User: The target is the flagellar protein FlhE from Alcaligenaceae.

Target sequence: MAAHAGDTAWTQEKISAAINHAGRPVMVRYAPIASRPGGDPKPGTAITAVYATREFHGGVLVHSKLCWNGTQRCVPIVAAGVRSKDFNGLDPSRPFYLVHTVQGRGPLAQPLFIKGSVTVWYR

Starting nanobody, numbered sequentially: QVQLQESGGGLVQPGGSLRLSCAASGSTSGIQAMGWYRQDPGKGRELVALIPTGGRAFYAGSVKGRFTISRDNAKNTVYLEMSSLKPEDTAVYYCNAQALVSDTDIEEFWGQGTQVTVSS

This is the structural model for those sequences.
Amino acid sequence: MAAHAGDTAWTQEKISAAINHAGRPVMVRYAPIASRPGGDPKPGTAITAVYATREFHGGVLVHSKLCWNGTQRCVPIVAAGVRSKDFNGLDPSRPFYLVHTVQGRGPLAQPLFIKGSVTVWYR
Amino acid sequence: QVQLQESGGGLVQPGGSLRLSCAASGSTSGIQAMGWYRQDPGKGRELVALIPTGGRAFYAGSVKGRFTISRDNAKNTVYLEMSSLKPEDTAVYYCNAQALVSDTDIEEFWGQGTQVTVSS
């Protein structure tokens, strides 16, 4: 879904820390980078859409959510990603978090890494 | 502090192959992933490939099947084997290292870039 004409966006992609335990949430912070296109939202701008994706290898079940500026305002990611307007009107300069919890409990047989991407459109 | 040194860029014909190398030095014990981004003039850097120290690699869709990233943990070095090169692969390729600074935050380190040019 394309954002409105005149909207700007920032994107960050990176890999989580190693996930070694099922049942423990692992957070990854995504924030605008001022030196990149769209990475310096000016005061008074507002979010118009947020897209996020997650990717990992193997057959484990991972519950993920996309959160704005902490973990109090979140939307679930049910498959490979989410497109959301639930953050619209909020400050696009604040960080987003992807929060991942591997289904189950106890140590994993090998570390799991999750690649995430967050794109924030704003005006 | 991490320093990254790329090598292996150059001019190659379409359909050709090239191998990039990137060696990390300095405070390397915190590095959890290394890889490559590329950049056209006037655009942001886009991911090409990332490989975690303990897991399988991730690739951009546009290079999957043509590029292979690998690592030598003993040398703190990653390699990008590029095959079936296209003019669209022409870019400056930047080595990237991602090091943990907290449970939720990653510090990124970048090389100076190496030019890859694919043309007749």

All structures and changes in binding discussed here are predictions, not measurements.

The first step mutates the binder's Arg56 to Leu, in CDR2. What happens?

Reply: The mutation is predicted to be beneficial, and Leu56 enters the parent sequence. Arginine rests against the target's His57, and leucine does the same. That contact probably needs only a nonpolar surface, which leucine supplies without a charge or a long, flexible chain.

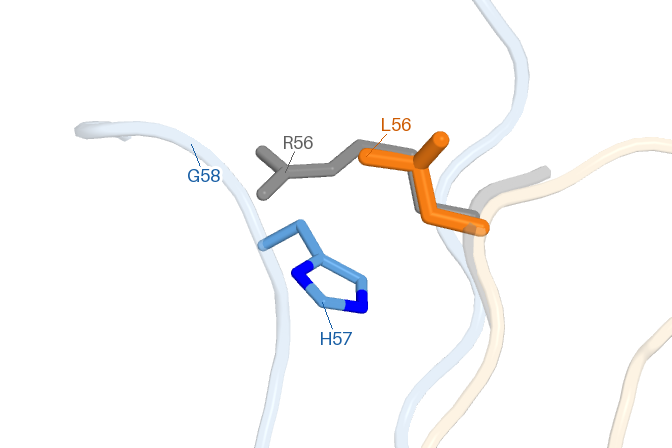
Arg56 to Leu beside the target's His57 and Gly58, with the old side chain in gray, the new one in orange and target residues in blue. In every panel, a dashed line is a polar contact in that particular model; the text goes by what most predictions agree on, which may be fewer bonds.

User: What about Gln98 to Phe, in CDR3?

Reply: The calculation strongly disfavors it. Glutamine hydrogen-bonds to the backbone of the target's Ile15, whereas the phenylalanine variant cannot be placed reliably on the target. An aromatic ring cannot form that bond and may be too bulky here.

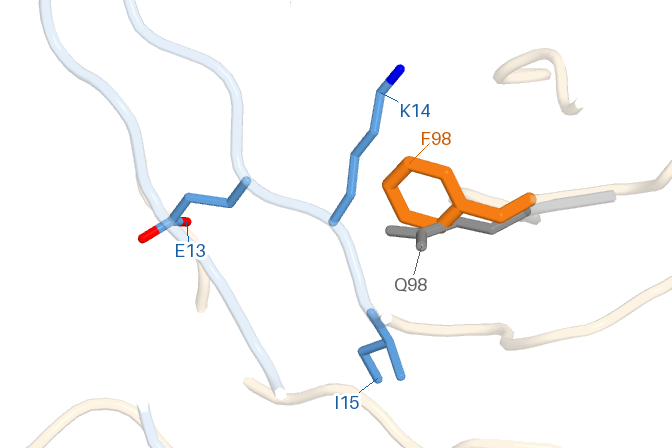
Gln98 to Phe, overlaid on the parent's pose, with the target's Glu13, Lys14 and Ile15.

User: And Gln98 to Glu?

Reply: The modelled interaction gets much weaker, so Gln98 stays. Glutamate keeps the hydrogen bond to the target's Ile15 backbone and also touches Lys14, so the contacts do not explain the loss. One possibility is that partly burying a charge costs more than burying glutamine's neutral amide.

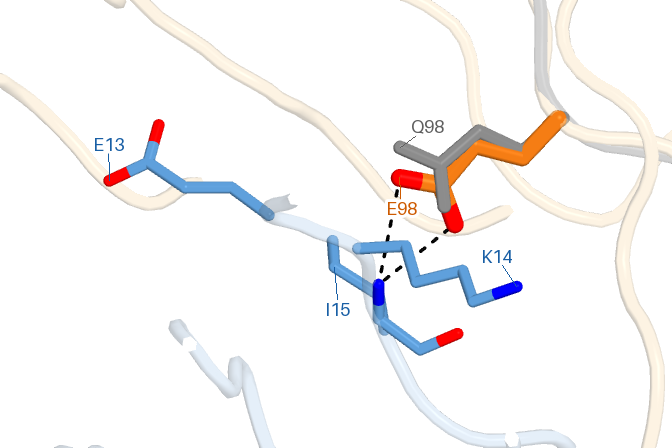
Gln98 to Glu near the target's Glu13, Lys14 and Ile15.

User: How does Leu100 to Phe, also in CDR3, fare?

Reply: It is predicted to be neutral and is not adopted. Either side chain lies against the target's Ala17. Elsewhere, the binder's Phe58 gains contact with the target's Phe113, while the binder's Gln32 loses a hydrogen bond to the target's Ile15 backbone. These changes may offset each other.

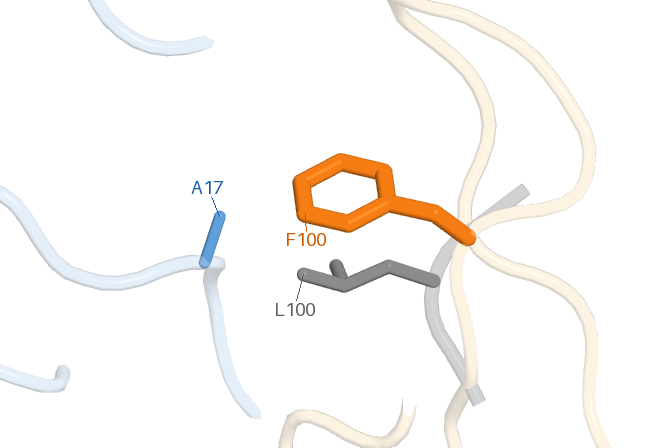
Leu100 to Phe next to the target's Ala17.

User: What does Pro52 to Met do in CDR2?

Reply: It is far inferior by the score. Proline nestles against the target's Ile15 and Phe113, and with methionine no dependable binding arrangement emerges. Methionine is hydrophobic too, so what matters may be proline's compact shape or its restraint on the loop backbone.

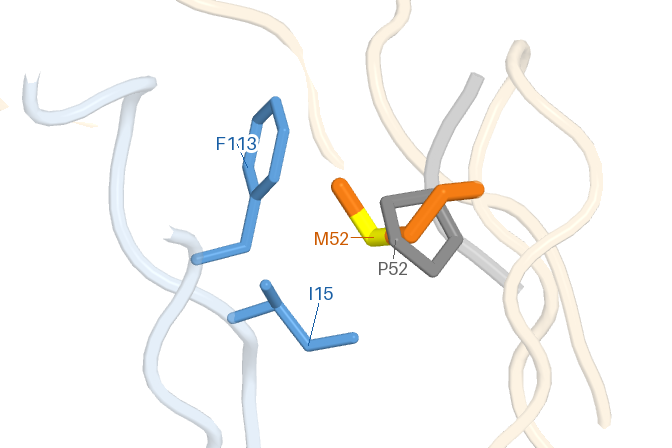
Pro52 to Met with the target's Ile15 and Phe113.

User: Next is Phe58 to Met, in the same loop.

Reply: The modelled interface deteriorates. Phenylalanine spans the target's Ile15, Glu55, Phe56, His57 and Lys115. With methionine the binder sits differently, keeping Ile15 and Lys115 and reaching Phe113 and Ile114, but this residue no longer meets the stretch from Glu55 to His57. A flat ring seems better suited to bridging these parts of the target.

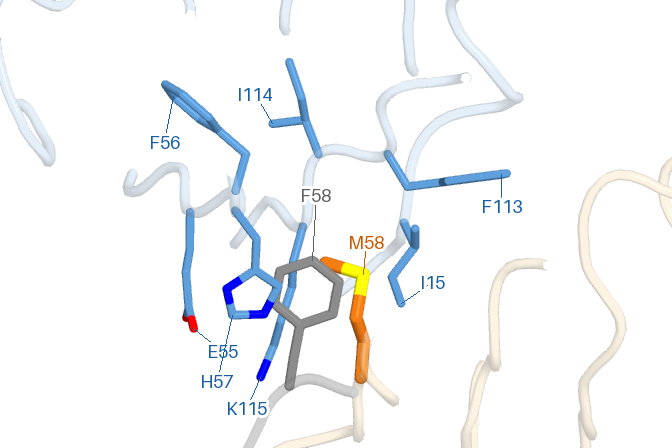
Phe58 to Met among the target's Ile15, Glu55 to His57, and Phe113 to Lys115.

User: What if Gly55 to Leu and Leu56 to Val come together in CDR2?

Reply: The pair is predicted to be strongly deleterious. Gly55 only grazes the target's Phe113 and leucine makes fuller contact, while Val56 still meets the target's His57. Those contacts give no reason for the drop. The loop may need glycine's backbone freedom, but neither mutation can be blamed individually.

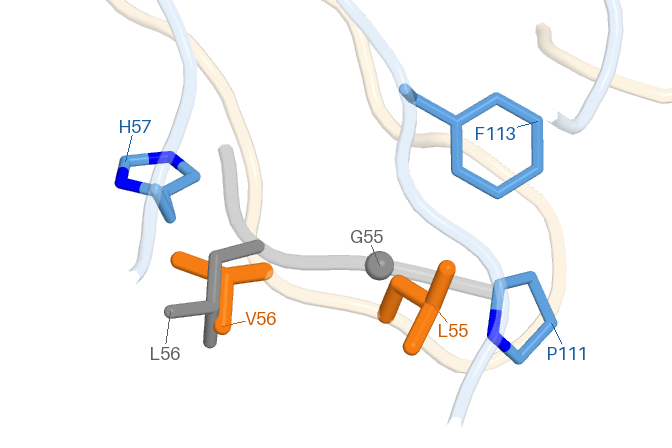
Gly55 to Leu and Leu56 to Val near the target's His57, Pro111 and Phe113.

User: What is the result of Phe58 to Asn?

Reply: It is heavily disfavored by the calculation, and the binder's placement becomes uncertain. A small polar amide presumably cannot replace the broad surface that the ring presents to the target's Ile15, Phe56 and neighboring residues.

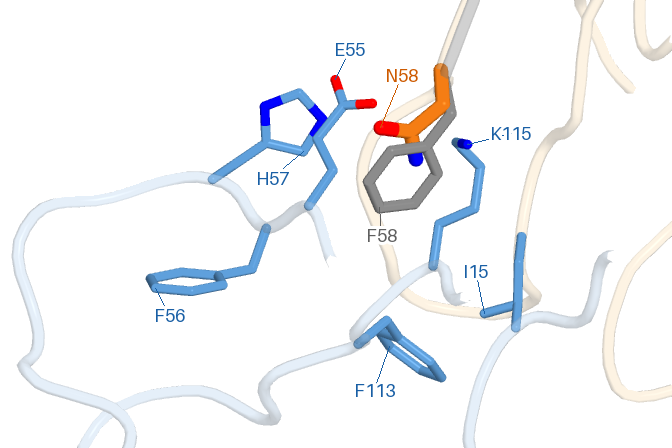
Phe58 to Asn, overlaid on the parent's pose, with the target's Ile15, Glu55, Phe56, His57, Phe113 and Lys115.

User: How about Pro52 to Ser in CDR2 with Ile106 to Val in CDR3?

Reply: The modelled interaction weakens greatly. In the parent sequence, Pro52 touches the target's Ile15 and Phe113, and Ile106 contacts the target's Lys14 and Ser16, with a backbone hydrogen bond to Lys14. The variant has no trustworthy pose. Losing proline is a plausible cause, given the methionine result, but this step cannot separate the mutations.

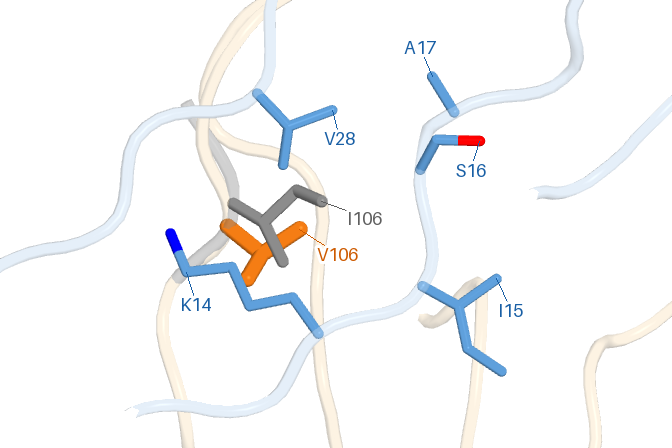
Ile106 to Val near the target's Lys14, Ile15, Ser16, Ala17 and Val28.

User: And Leu56 to Ile with Leu100 to Arg?

Reply: The calculation rates this about level with the parent sequence, which is retained. Ile56 maintains the contact with the target's His57, and Arg100 the one with Ala17. Unless opposite effects cancel, both positions have some latitude, and position 100 can even take a charge.

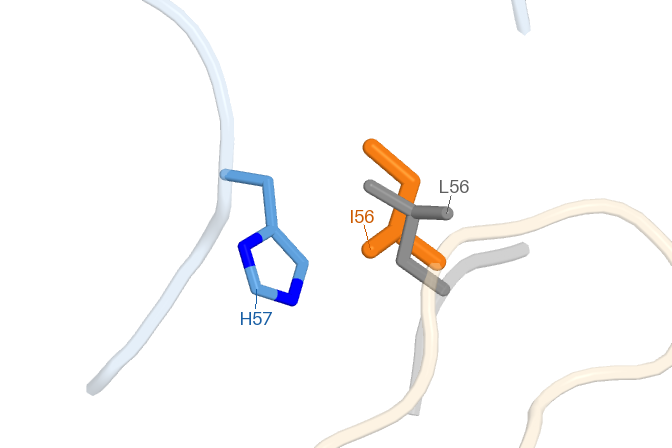
Leu56 to Ile against the target's His57.

User: What follows from Ala33 to Met in CDR1 plus Gly55 to Asp?

Reply: The combination is much inferior by the score and yields no reliable pose. Ala33 sits against the target's Ile15, where methionine may not fit. Aspartate would put a charge near the target's Phe113 and remove a flexible glycine. Either mutation could be responsible.

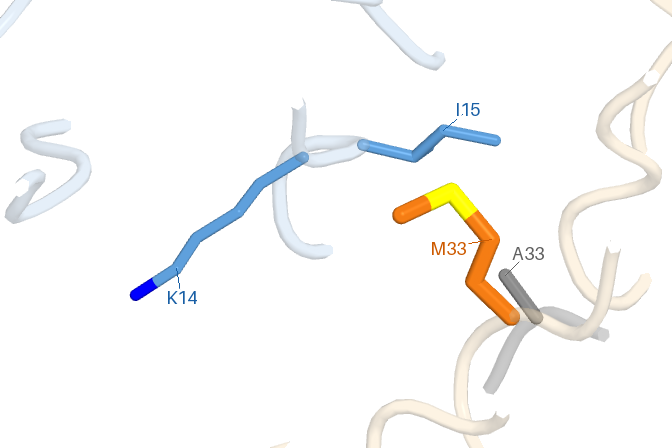
Ala33 to Met, overlaid on the parent's pose, beside the target's Lys14 and Ile15.

User: Now Val101 to Ile and Asp103 to Asn, both in CDR3?

Reply: The modelled interface improves, and both mutations join the parent sequence. Neither residue at position 101 contacts the target consistently, and either residue at 103 just brushes the target's Ala17 and Met27, so the contacts leave the gain unexplained. Removing a negative charge near nonpolar residues might help, although neither mutation is tested alone.

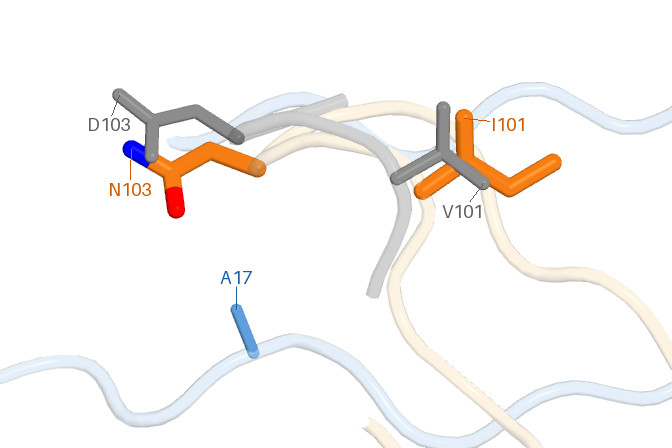
Val101 to Ile and Asp103 to Asn, with the target's Ala17.

User: What does the step from Ile106 to Thr bring?

Reply: The modelled interaction gets stronger, so Thr106 is carried forward. Isoleucine lies against the target's Lys14 and bonds to it through its own backbone, whereas threonine makes a side-chain hydrogen bond to it. The binder's Gln98 now also touches Lys14, and its Asp105 recovers salt bridges to the target's Lys14 and Arg29 that the starting design has. A small polar residue seems to suit this charged neighborhood.

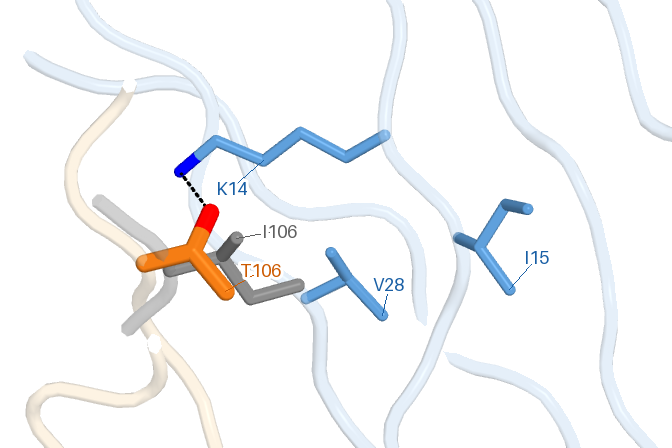
Ile106 to Thr near the target's Lys14, Ile15 and Val28.

User: What about Leu50 to Ile in CDR2 together with Thr106 to Arg?

Reply: This is predicted to be deleterious, and the parent sequence stands. Ile50 still meets the target's Ile15, but Arg106 touches the target's Ala17 instead of bonding to Lys14, and the binder shifts. Its Gln32 and Ala33 lose their contacts with the target's Ile15, and its Tyr37 loses a hydrogen bond to the target's Glu13. In exchange, Ala33 reaches the target's Phe113, and the backbones of the binder's Gly42 and Gly44 bond to the target's Ser35 and Arg36. A long, positive side chain may be unwelcome beside Lys14, though Ile50 could contribute.

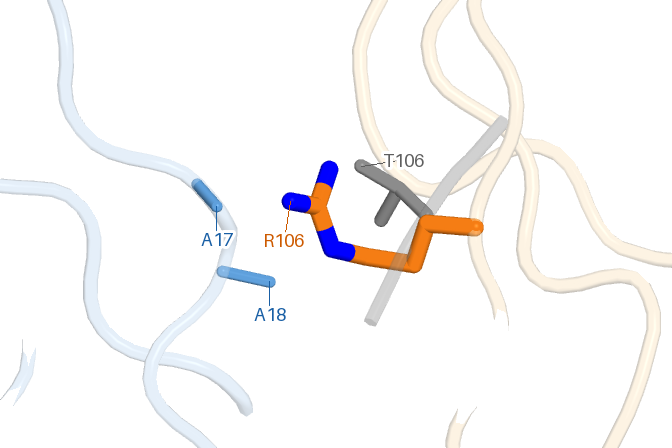
Thr106 to Arg near the target's Ala17 and Ala18, with the earlier binder overlaid on the new pose.

User: How does Phe58 to Val turn out?

Reply: The modelled interface deteriorates sharply, leaving no well-defined pose. Valine is nonpolar but probably too short to reach from the target's Ile15 across to Phe56 and His57. As with methionine, hydrophobicity alone does not appear sufficient.

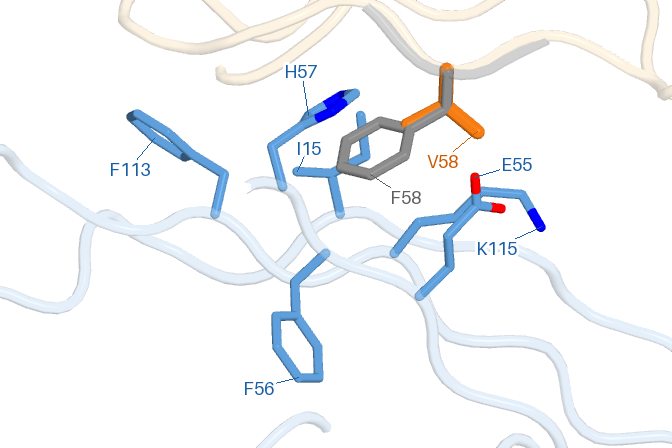
Phe58 to Val, overlaid on the parent's pose, with the target's Ile15, Glu55, Phe56, His57, Phe113 and Lys115.

User: And Thr104 to Gln, in CDR3?

Reply: It makes little predicted difference, so Thr104 remains. Both residues lean on the target's Met27 and share a main-chain hydrogen bond with its Arg29. That bond does not involve the side chain, which may explain the tolerance.

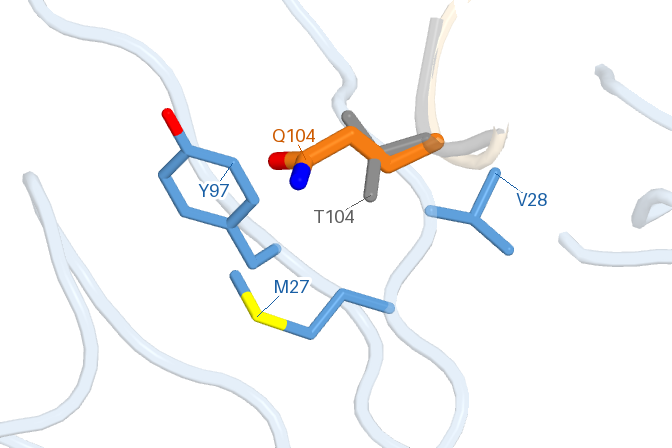
Thr104 to Gln beside the target's Met27, Val28 and Tyr97.

User: Which design is best overall?

Reply: The one combining Arg56 to Leu, Val101 to Ile, Asp103 to Asn and Ile106 to Thr. It is far superior to the start by the score, and its interface is predicted with confidence.

Its sequence: QVQLQESGGGLVQPGGSLRLSCAASGSTSGIQAMGWYRQDPGKGRELVALIPTGGLAFYAGSVKGRFTISRDNAKNTVYLEMSSLKPEDTAVYYCNAQALISNTDTEEFWGQGTQVTVSS

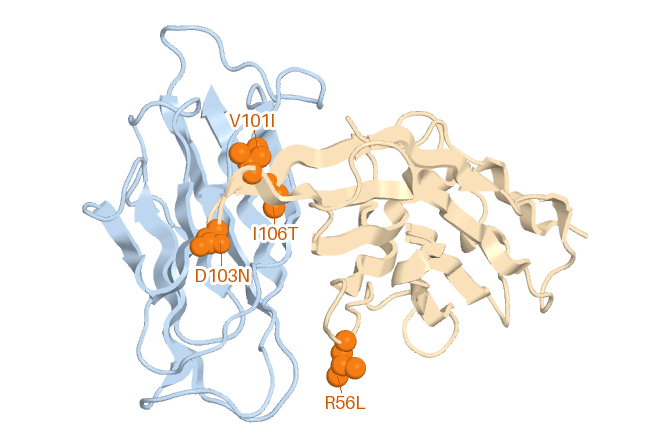
The final complex, with the target in pale blue, the binder in pale orange and the side chains that differ from the start as orange spheres.

User: What does this target want from a binder?

Reply: The predictions favor a close nonpolar fit around the target's Ile15, made by the binder's Ala33, Leu50, Pro52 and Phe58. The aromatic ring at 58 and the proline at 52 outperform every replacement tried. Beside the target's His57, leucine is preferred to arginine at binder position 56.

They also favor well-placed polar groups. The binder's neutral Gln32 and Gln98 bond to the target's Ile15 backbone, and its small Thr106 bonds to the target's Lys14. The best design also pairs its Asp105 with the target's Lys14 and Arg29, and its Glu108 with the target's Arg36, although these acidic residues are never varied. Binder positions 100 and 104 appear more permissive.

The predictions argue against replacing the binder's Phe58 or Pro52, and against a ring or a negative charge at 98. Enlarging Ala33, replacing Gly55 and placing arginine at 106 also look best avoided, though that evidence comes only from paired mutations.